# Reshaping a minibinder against a bacterial MPN domain-containing protein

The target was a bacterial MPN domain-containing protein.

Target sequence: MEKIYEVVRIKQVIQELDESEKYIIRSPQDAAEVAAKFIGDEDREVFFVMCLNTKNQVVAVHRCHVGALNASLVTPREVYKAAILNNSASIIVSHQHPSQVVDPSREDHEVTKRLVECGKILGIEVLDHVIVNAKAKYYSFKEAGRL

Starting minibinder: GEIVLSMEEQMELADRLSMAELAEVYKEMQRQLREFIRENADKGLTEEEIAEESAKARTRAVLTQVNR

Predicted complex (target, then binder):
């Protein structure tokens, strides 16, 4: 073999959390604080999934997509693959807007709707979709009555 | 002992599965874990013991689906 070709891959990152990193989600603000901790300082959009157990503790986090958010790259299959493998009772999804504006786009609504419908079929509830910025401001679909 | 695949290894194998097959993995993981908890209800299982069994059940369920 005289030549080796490097294959460029889109990196998805999943991180299991141990006992010292447990976060309990009791409110959209709690979810926003966790999201801001993991993706709030990113200079690109990151679609971020929190996998929750039956006690609403975050047991894993998943960076499902890095870069410009595109509905074709954030699919129910990719989101729920990680949720299933982490034995999630429920999930919270999030992404960040690097701007100060946290209002959801049309694509954000469409992604949310698709994920909610899939979660109903699987029995893994989507508890919220939280959009965050670097200053810990947030929009919660649940608070807004859009979930 | 029983083999437990890493999360990265299982994610790569799960890339071969459809959404319907992933749903079957989830159902089987849940069934196995419920049975384990029921069989050990009087022993006071720790969270670590439950997590270890969950990882084994996940590995078994993924391999079963991939090998179908």
């Amino acid at each position: 073999m005289e030549k080796i070709y490097e294959v460029v891959r889109i990196k998805q990152v999943i991180q299991e959390l141990d006992e010292s990193e447990k976060y309990i989600i009791r409110s959209p603000q709690d979810a926003a604080e966790v999201a801001a901790k993991f993706i709030g300082d990113e200079d690109r959009e990151v679609f971020f999934v929190m996998c929750l157990n039956t006690k609403n503790q975050v047991v894993a986090v998943h960076r499902c997509h890095v870069g410009a958010l595109n509905a074709s790259l954030v699919t129910p299959r990719e989101v729920y693959k990680a949720a299933i493998l982490n034995n999630s009772a429920s999930i919270i999804v999030s992404h960040q807007h690097p701007s100060q504006v946290v209002d959801p786009s049309r694509e954000d609504h469409e992604v949310t709707k698709r994920l909610v419908e899939c979660g109903k079929i699987l029995g893994i509830e989507v508890l919220d979709h939280v959009i965050v910025n670097a200053k810990a401001k947030y929009y919660s679909f649940k608070e807004a009555g859009r979930l | 002992g029983e083999i437990v695949l890493s999360m990265e290894e299982q994610m790569e194998l799960a890339d071969r599965l459809s959404m319907a097959e992933l749903a079957e993995v989830y159902k089987e993981m849940q069934r196995q874990l419920r049975e384990f908890i029921r069989e050990n209800a009087d022993k006071g299982l720790t969270e670590e013991e439950i997590a270890e069994e969950s990882a084994k059940a996940r590995t078994r369920a993924v391999l079963t689906q991939v090998n179908r």

All structures and binding outcomes described here were computed with a model, and none was measured.

## The surface around target Leu85 and Asn87

The first step gave the Met7Ile/Ser54Glu variant, which was predicted to bind worse than the starting design, our initial baseline. On binder helix 1, Met7 had rested against target Ile14 and Leu85, whereas the shorter, branched isoleucine kept only Ile14. Glu54 on helix 3 gained a hydrogen bond to target Asn87, but binder Met29 came away from target Ile84. Lost nonpolar packing may have outweighed the new bond, though neither swap could be blamed alone.

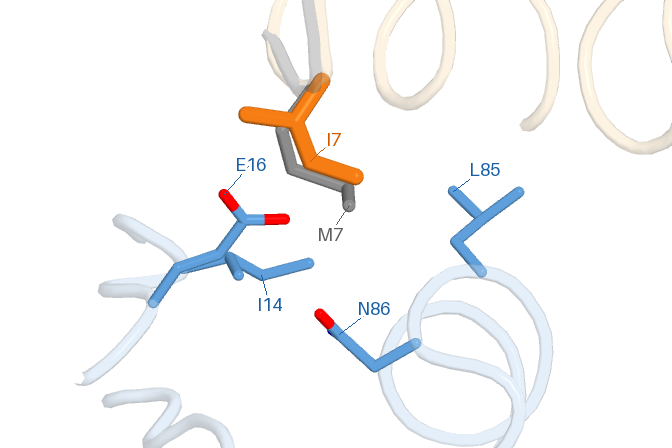
Met7Ile beside target Ile14, Glu16, Leu85 and Asn86, with the old side chain in gray, the new one in orange and target residues in blue. Dashes in these pictures mark polar contacts in a single prediction; only those that persist from model to model count as bonds in the text.

After Met29Arg/Glu47Asp, the modelled interface was far less stable, and the binder could not be placed reliably. Met29 on helix 2 had lain against target Ile84 and Asn87, while Glu47 on helix 3 had formed a salt bridge with target Lys55. Either a charge beside a nonpolar patch or an acid with less reach could have been responsible.

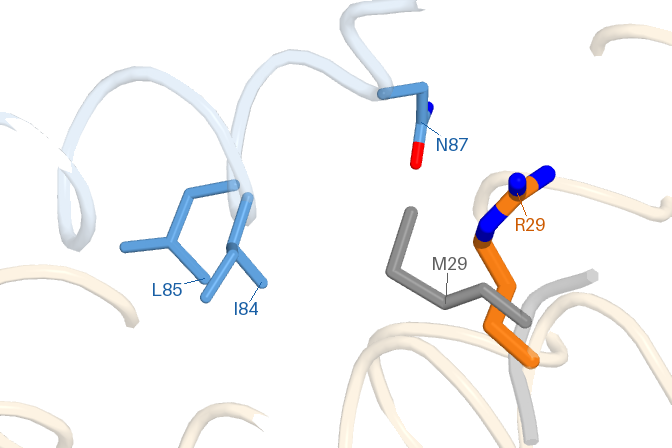
Met29Arg near target Ile84, Leu85 and Asn87.

Taken on its own, Ser54Leu appeared to favor binding in the prediction. Serine had only grazed target Asn87, and leucine packed against it, probably filling space that the small hydroxyl side chain left open. Although binder Met19 lost its contact with target Cys118, this design became the baseline.

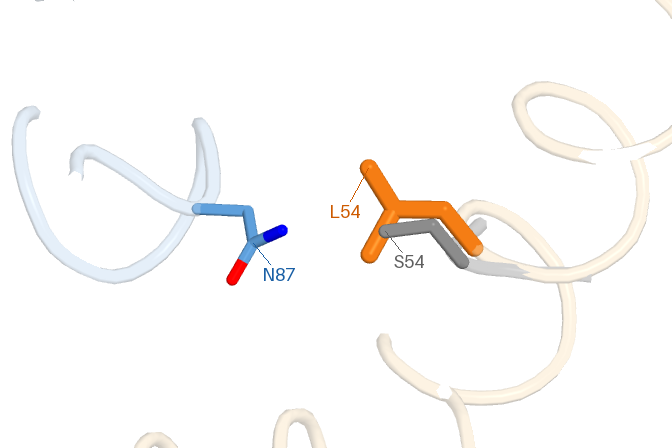
Ser54Leu next to target Asn87.

## Along the target helix bearing Arg77 and Lys81

With Leu22Trp/Val62Phe, predicted binding weakened sharply. Leu22 on binder helix 2 had leaned on target Lys81, and Val62 on helix 3 had just brushed target Leu85. No trustworthy arrangement emerged for the variant, so crowding by one or both aromatic rings was only a plausible guess.

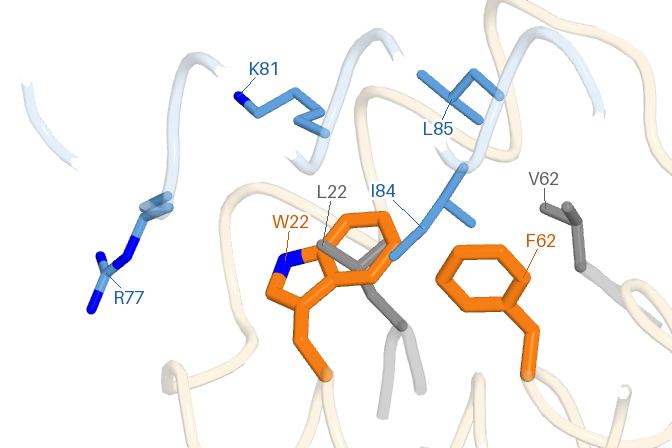
Leu22Trp/Val62Phe with target Arg77, Lys81, Ile84 and Leu85.

The Met19Trp variant was expected to bind the target less well. Near the start of binder helix 2, methionine had touched target Arg77, Tyr80 and Leu122. Tryptophan kept these and added Pro76 and Cys118, while binder Leu22 also reached target Arg77. The broader contact did not explain the decline, a reminder that touching more surface need not mean fitting it better.

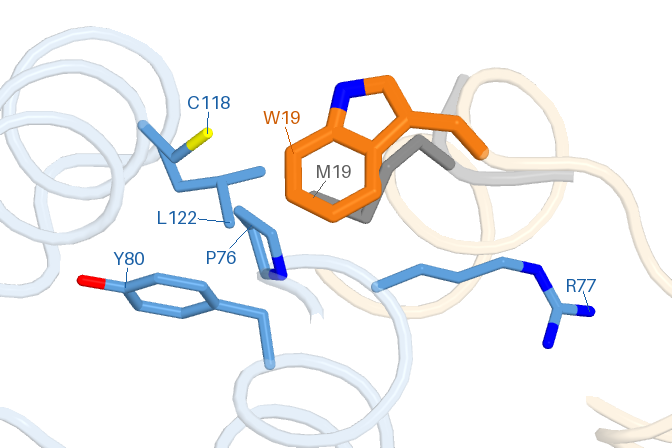
Met19Trp among target Pro76, Arg77, Tyr80, Cys118 and Leu122.

The computed interface after Asp15Pro/Leu22Phe was much less stable, with no dependable binding geometry. Asp15 on binder helix 1 had made a backbone hydrogen bond to target Arg77 and a salt bridge to Lys81, despite the like charge of target Glu78 nearby. Proline removed the acid and may have distorted the helix, while phenylalanine may have crowded Lys81. Both aromatic replacements of Leu22 had now fared badly, but each alongside another swap.

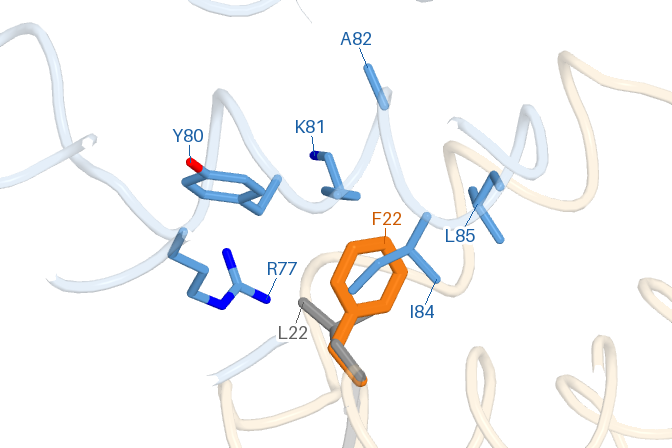
Leu22Phe laid onto the earlier design's pose, with target Arg77, Tyr80, Lys81, Ala82, Ile84 and Leu85.

## The rim and the binder's outer surface

By itself, Glu39Ala appeared neutral for predicted binding. Neither residue at this helix 2 position kept in contact with the target, so the acid presumably contributed little there. The baseline stayed as it was.

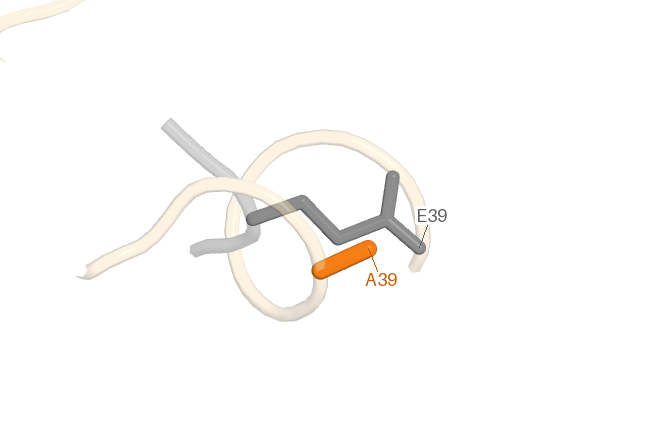
Glu39Ala, with no target residue close enough to draw.

With Val25Ile/Thr46Ser, modelled binding held roughly steady. Val25 on binder helix 2 had skimmed target Ile84 and Leu85, and the larger isoleucine settled against Ile84. Binder Met29 lost that same partner, so one contact may simply have replaced another. Loop position 46 had no lasting target contact either way, and neither swap was kept.

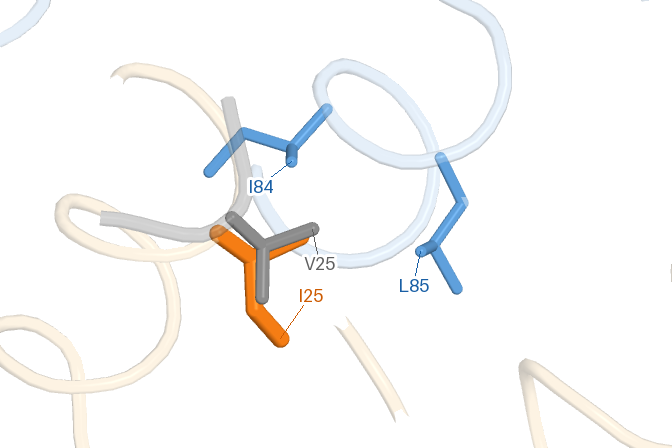
Val25Ile beside target Ile84 and Leu85.

The Glu12Gln variant was predicted to bind about as well as the baseline and was not carried forward. Neither the acid nor the amide on helix 1 engaged the target consistently. A like-charge approach between binder Glu47 and target Glu19 disappeared, without evident benefit.

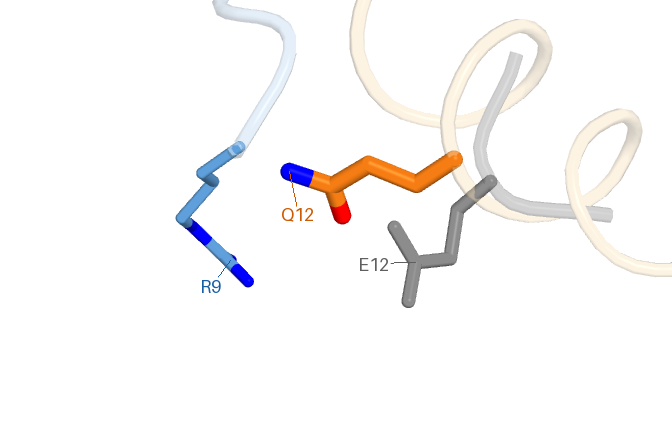
Glu12Gln with target Arg9.

After Glu8Arg/Arg68Gln, the interface was predicted to be more stable, and both swaps joined Leu54 in the baseline. Neither position 8 on helix 1 nor position 68 at the binder's C-terminus held a steady target contact before or after. Binder Glu47 again lost its proximity to target Glu19, but that had not helped in the previous step. The contacts left the gain unexplained, though longer-range electrostatics was a possibility.

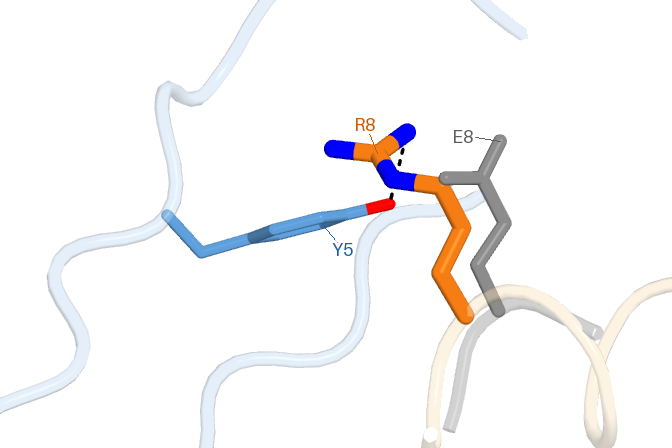
Glu8Arg with target Tyr5.

Taken alone, the reversal Arg8Glu appeared to disfavor binding in the model, so arginine stayed. Again, neither side chain had a persistent partner on the target. Because Gln68 remained in place, this step isolated position 8 and suggested that a positive charge suited it better than a negative one.

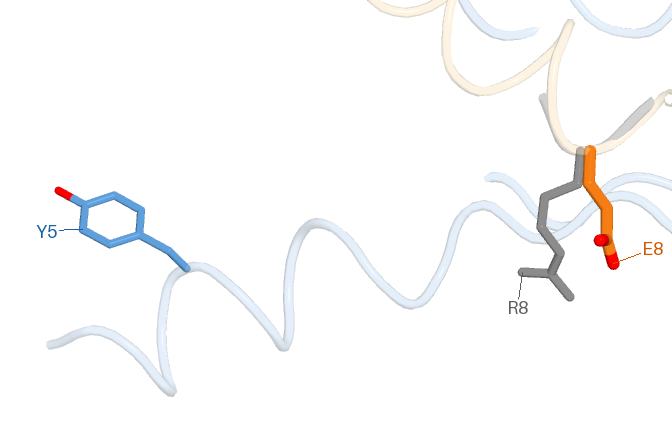
Arg8Glu with target Tyr5.

## The flanks at target Arg77 and Asn87

With Met19Leu/Leu54Glu, computed binding fell steeply. Binder Leu19 retained target Arg77 but lost Tyr80 and Leu122, and binder Met11 parted from target Ala82. Glu54 both packed against target Asn87 and hydrogen-bonded to it, as it had in the first step. That bond may not have repaid the cost of partly burying a charge, although the paired swaps left the cause open.

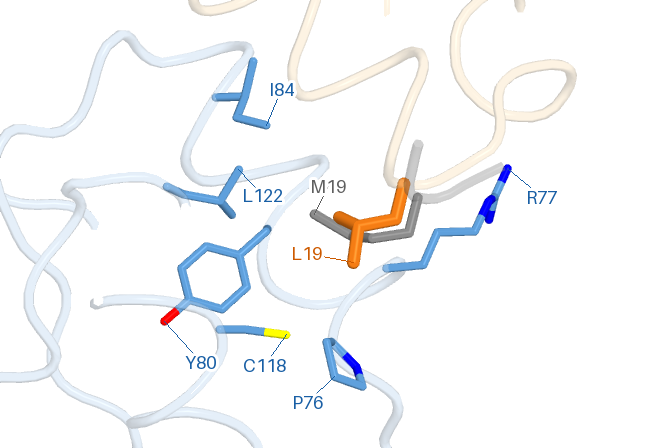
Met19Leu among target Pro76, Arg77, Tyr80, Ile84, Cys118 and Leu122.

The Gln30Val/Leu54Arg variant was predicted to bind far worse. Target Asn87 had been held by a hydrogen bond from Gln30 on binder helix 2 and by packing from Leu54 on helix 3. Valine, which has no polar side-chain group, and the long, charged arginine made only glancing contact with it. Binder Met29 also slipped off target Ile84, suggesting that this whole flank had loosened.

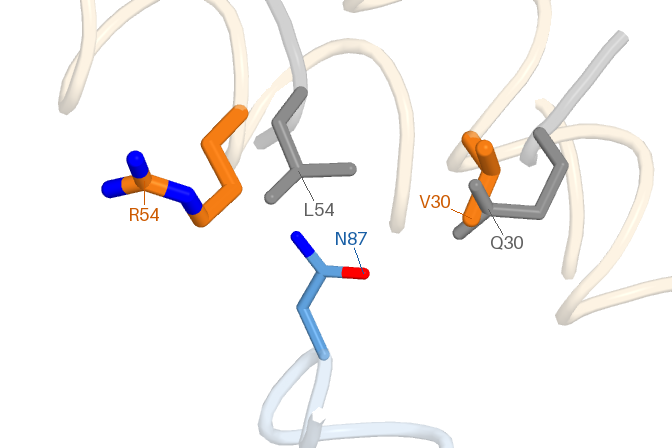
Gln30Val/Leu54Arg around target Asn87.

The modelled interface after Asp15Tyr/Leu17Ile was far less stable, and the binder's position became uncertain. Asp15 and the loop residue Leu17 had both made backbone hydrogen bonds to target Arg77. Tyrosine could not replace the salt bridge to target Lys81, and a beta-branched isoleucine may have altered the turn between binder helices 1 and 2.

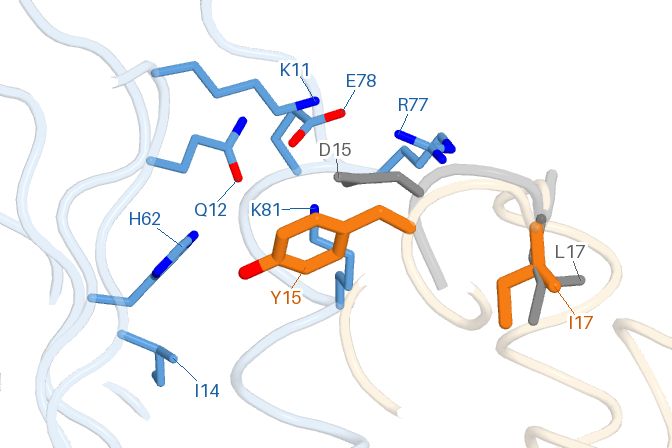
Asp15Tyr/Leu17Ile laid onto the earlier design's pose, with target residues including Arg77, Glu78 and Lys81.

## Binder helices 1 and 2 against the target

Taken together, Arg8Glu/Gln10Leu appeared strongly to disfavor predicted binding, and no convincing complex was obtained. Binder Arg8 had lacked a steady partner, and Gln10 on helix 1 had scarcely reached target Leu85. The charge reversal had already been unfavorable alone. Leucine may have added to the damage, but these sparse contacts did not show how.

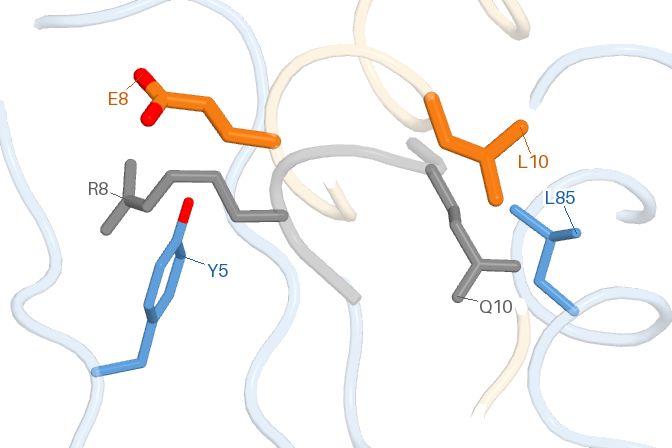
Arg8Glu/Gln10Leu laid onto the earlier design's pose, with target Tyr5 and Leu85.

With Gln30Leu, expected binding weakened greatly, and the model could not settle on a bound orientation. Leucine is similar in size to glutamine but lacks the amide that could hydrogen-bond to target Asn87. Since this swap came alone, it argued that binder position 30 needed polar chemistry and that bulk was no substitute.

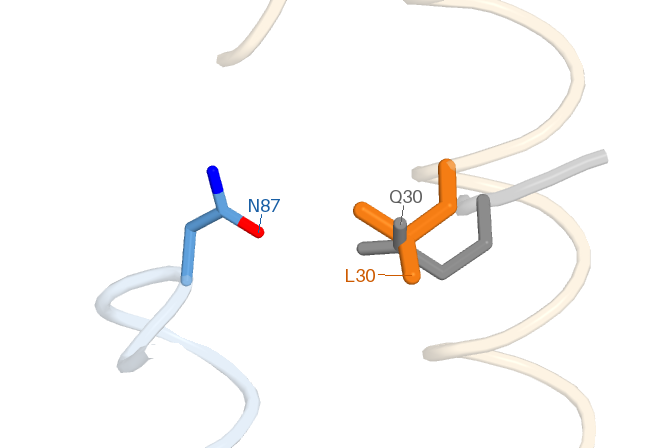
Gln30Leu next to target Asn87.

The Gln10Ser/Met19Leu variant was predicted to bind better and became the baseline. Ser10, like glutamine, only grazed target Leu85. Leu19 gave up methionine's contacts with target Arg77, Tyr80 and Leu122 and rested on Cys118. Binder Met29 gained packing against target Leu85, binder Arg58 lost its hydrogen bond to that residue's backbone, and binder Glu47 returned to the vicinity of target Glu19. These mixed changes offered no clear explanation, and neither swap could claim the credit. Leu19 had also been part of a much poorer design, which cast suspicion on its partner there, Glu54.

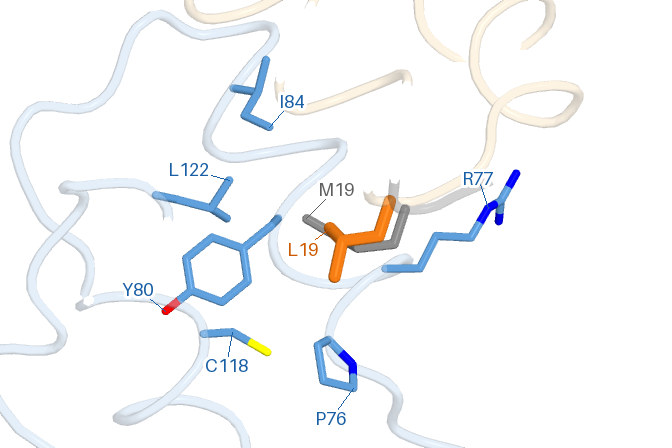
Met19Leu with target Pro76, Arg77, Tyr80, Ile84, Cys118 and Leu122.

## The interface as a whole

The best design carried Glu8Arg/Gln10Ser/Met19Leu/Ser54Leu/Arg68Gln. It was predicted to bind far better than the starting minibinder, and its interface was modelled with confidence.

Final minibinder: GEIVLSMRESMELADRLSLAELAEVYKEMQRQLREFIRENADKGLTEEEIAEELAKARTRAVLTQVNQ

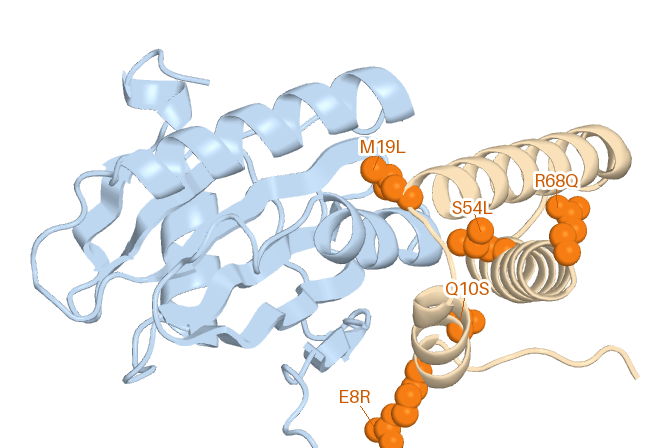
The whole final complex, with the target in pale blue, the binder in pale orange and side chains that differ from the start as orange spheres.

The predictions favored a binder that covered the target helix from Arg77 to Asn86 with mostly nonpolar side chains. Flexible Met7 and Met11 lay over target Ile14 and Leu85, Ala14 and Leu22 met target Lys81, and Met29 and Arg58 also rested on Leu85. Binder Tyr26 packed against target Ile84 and Ile124 while hydrogen-bonding to the backbone of Ser88. Met11, Ala14, Tyr26 and Arg58 were never varied, so their importance was inferred from the structure alone.

Around that core, the favored designs held target Asn87 with an amide at binder position 30 and a leucine at 54. They kept the backbone bonds from binder positions 14, 15 and 17 to target Arg77, along with the salt bridges from Asp15 to target Lys81 and from Glu47 to target Lys55. Binder position 8 did better with arginine than glutamate, and position 19 accommodated methionine or, alongside Ser10, leucine.

The clearest things to avoid, according to the predictions for single swaps, were leucine at 30, tryptophan at 19 and glutamate at 8. Paired swaps gave less certain warnings against aromatic bulk at 22, charge at 29 or 54, shorter side chains at 7 or 47, and replacement of Asp15.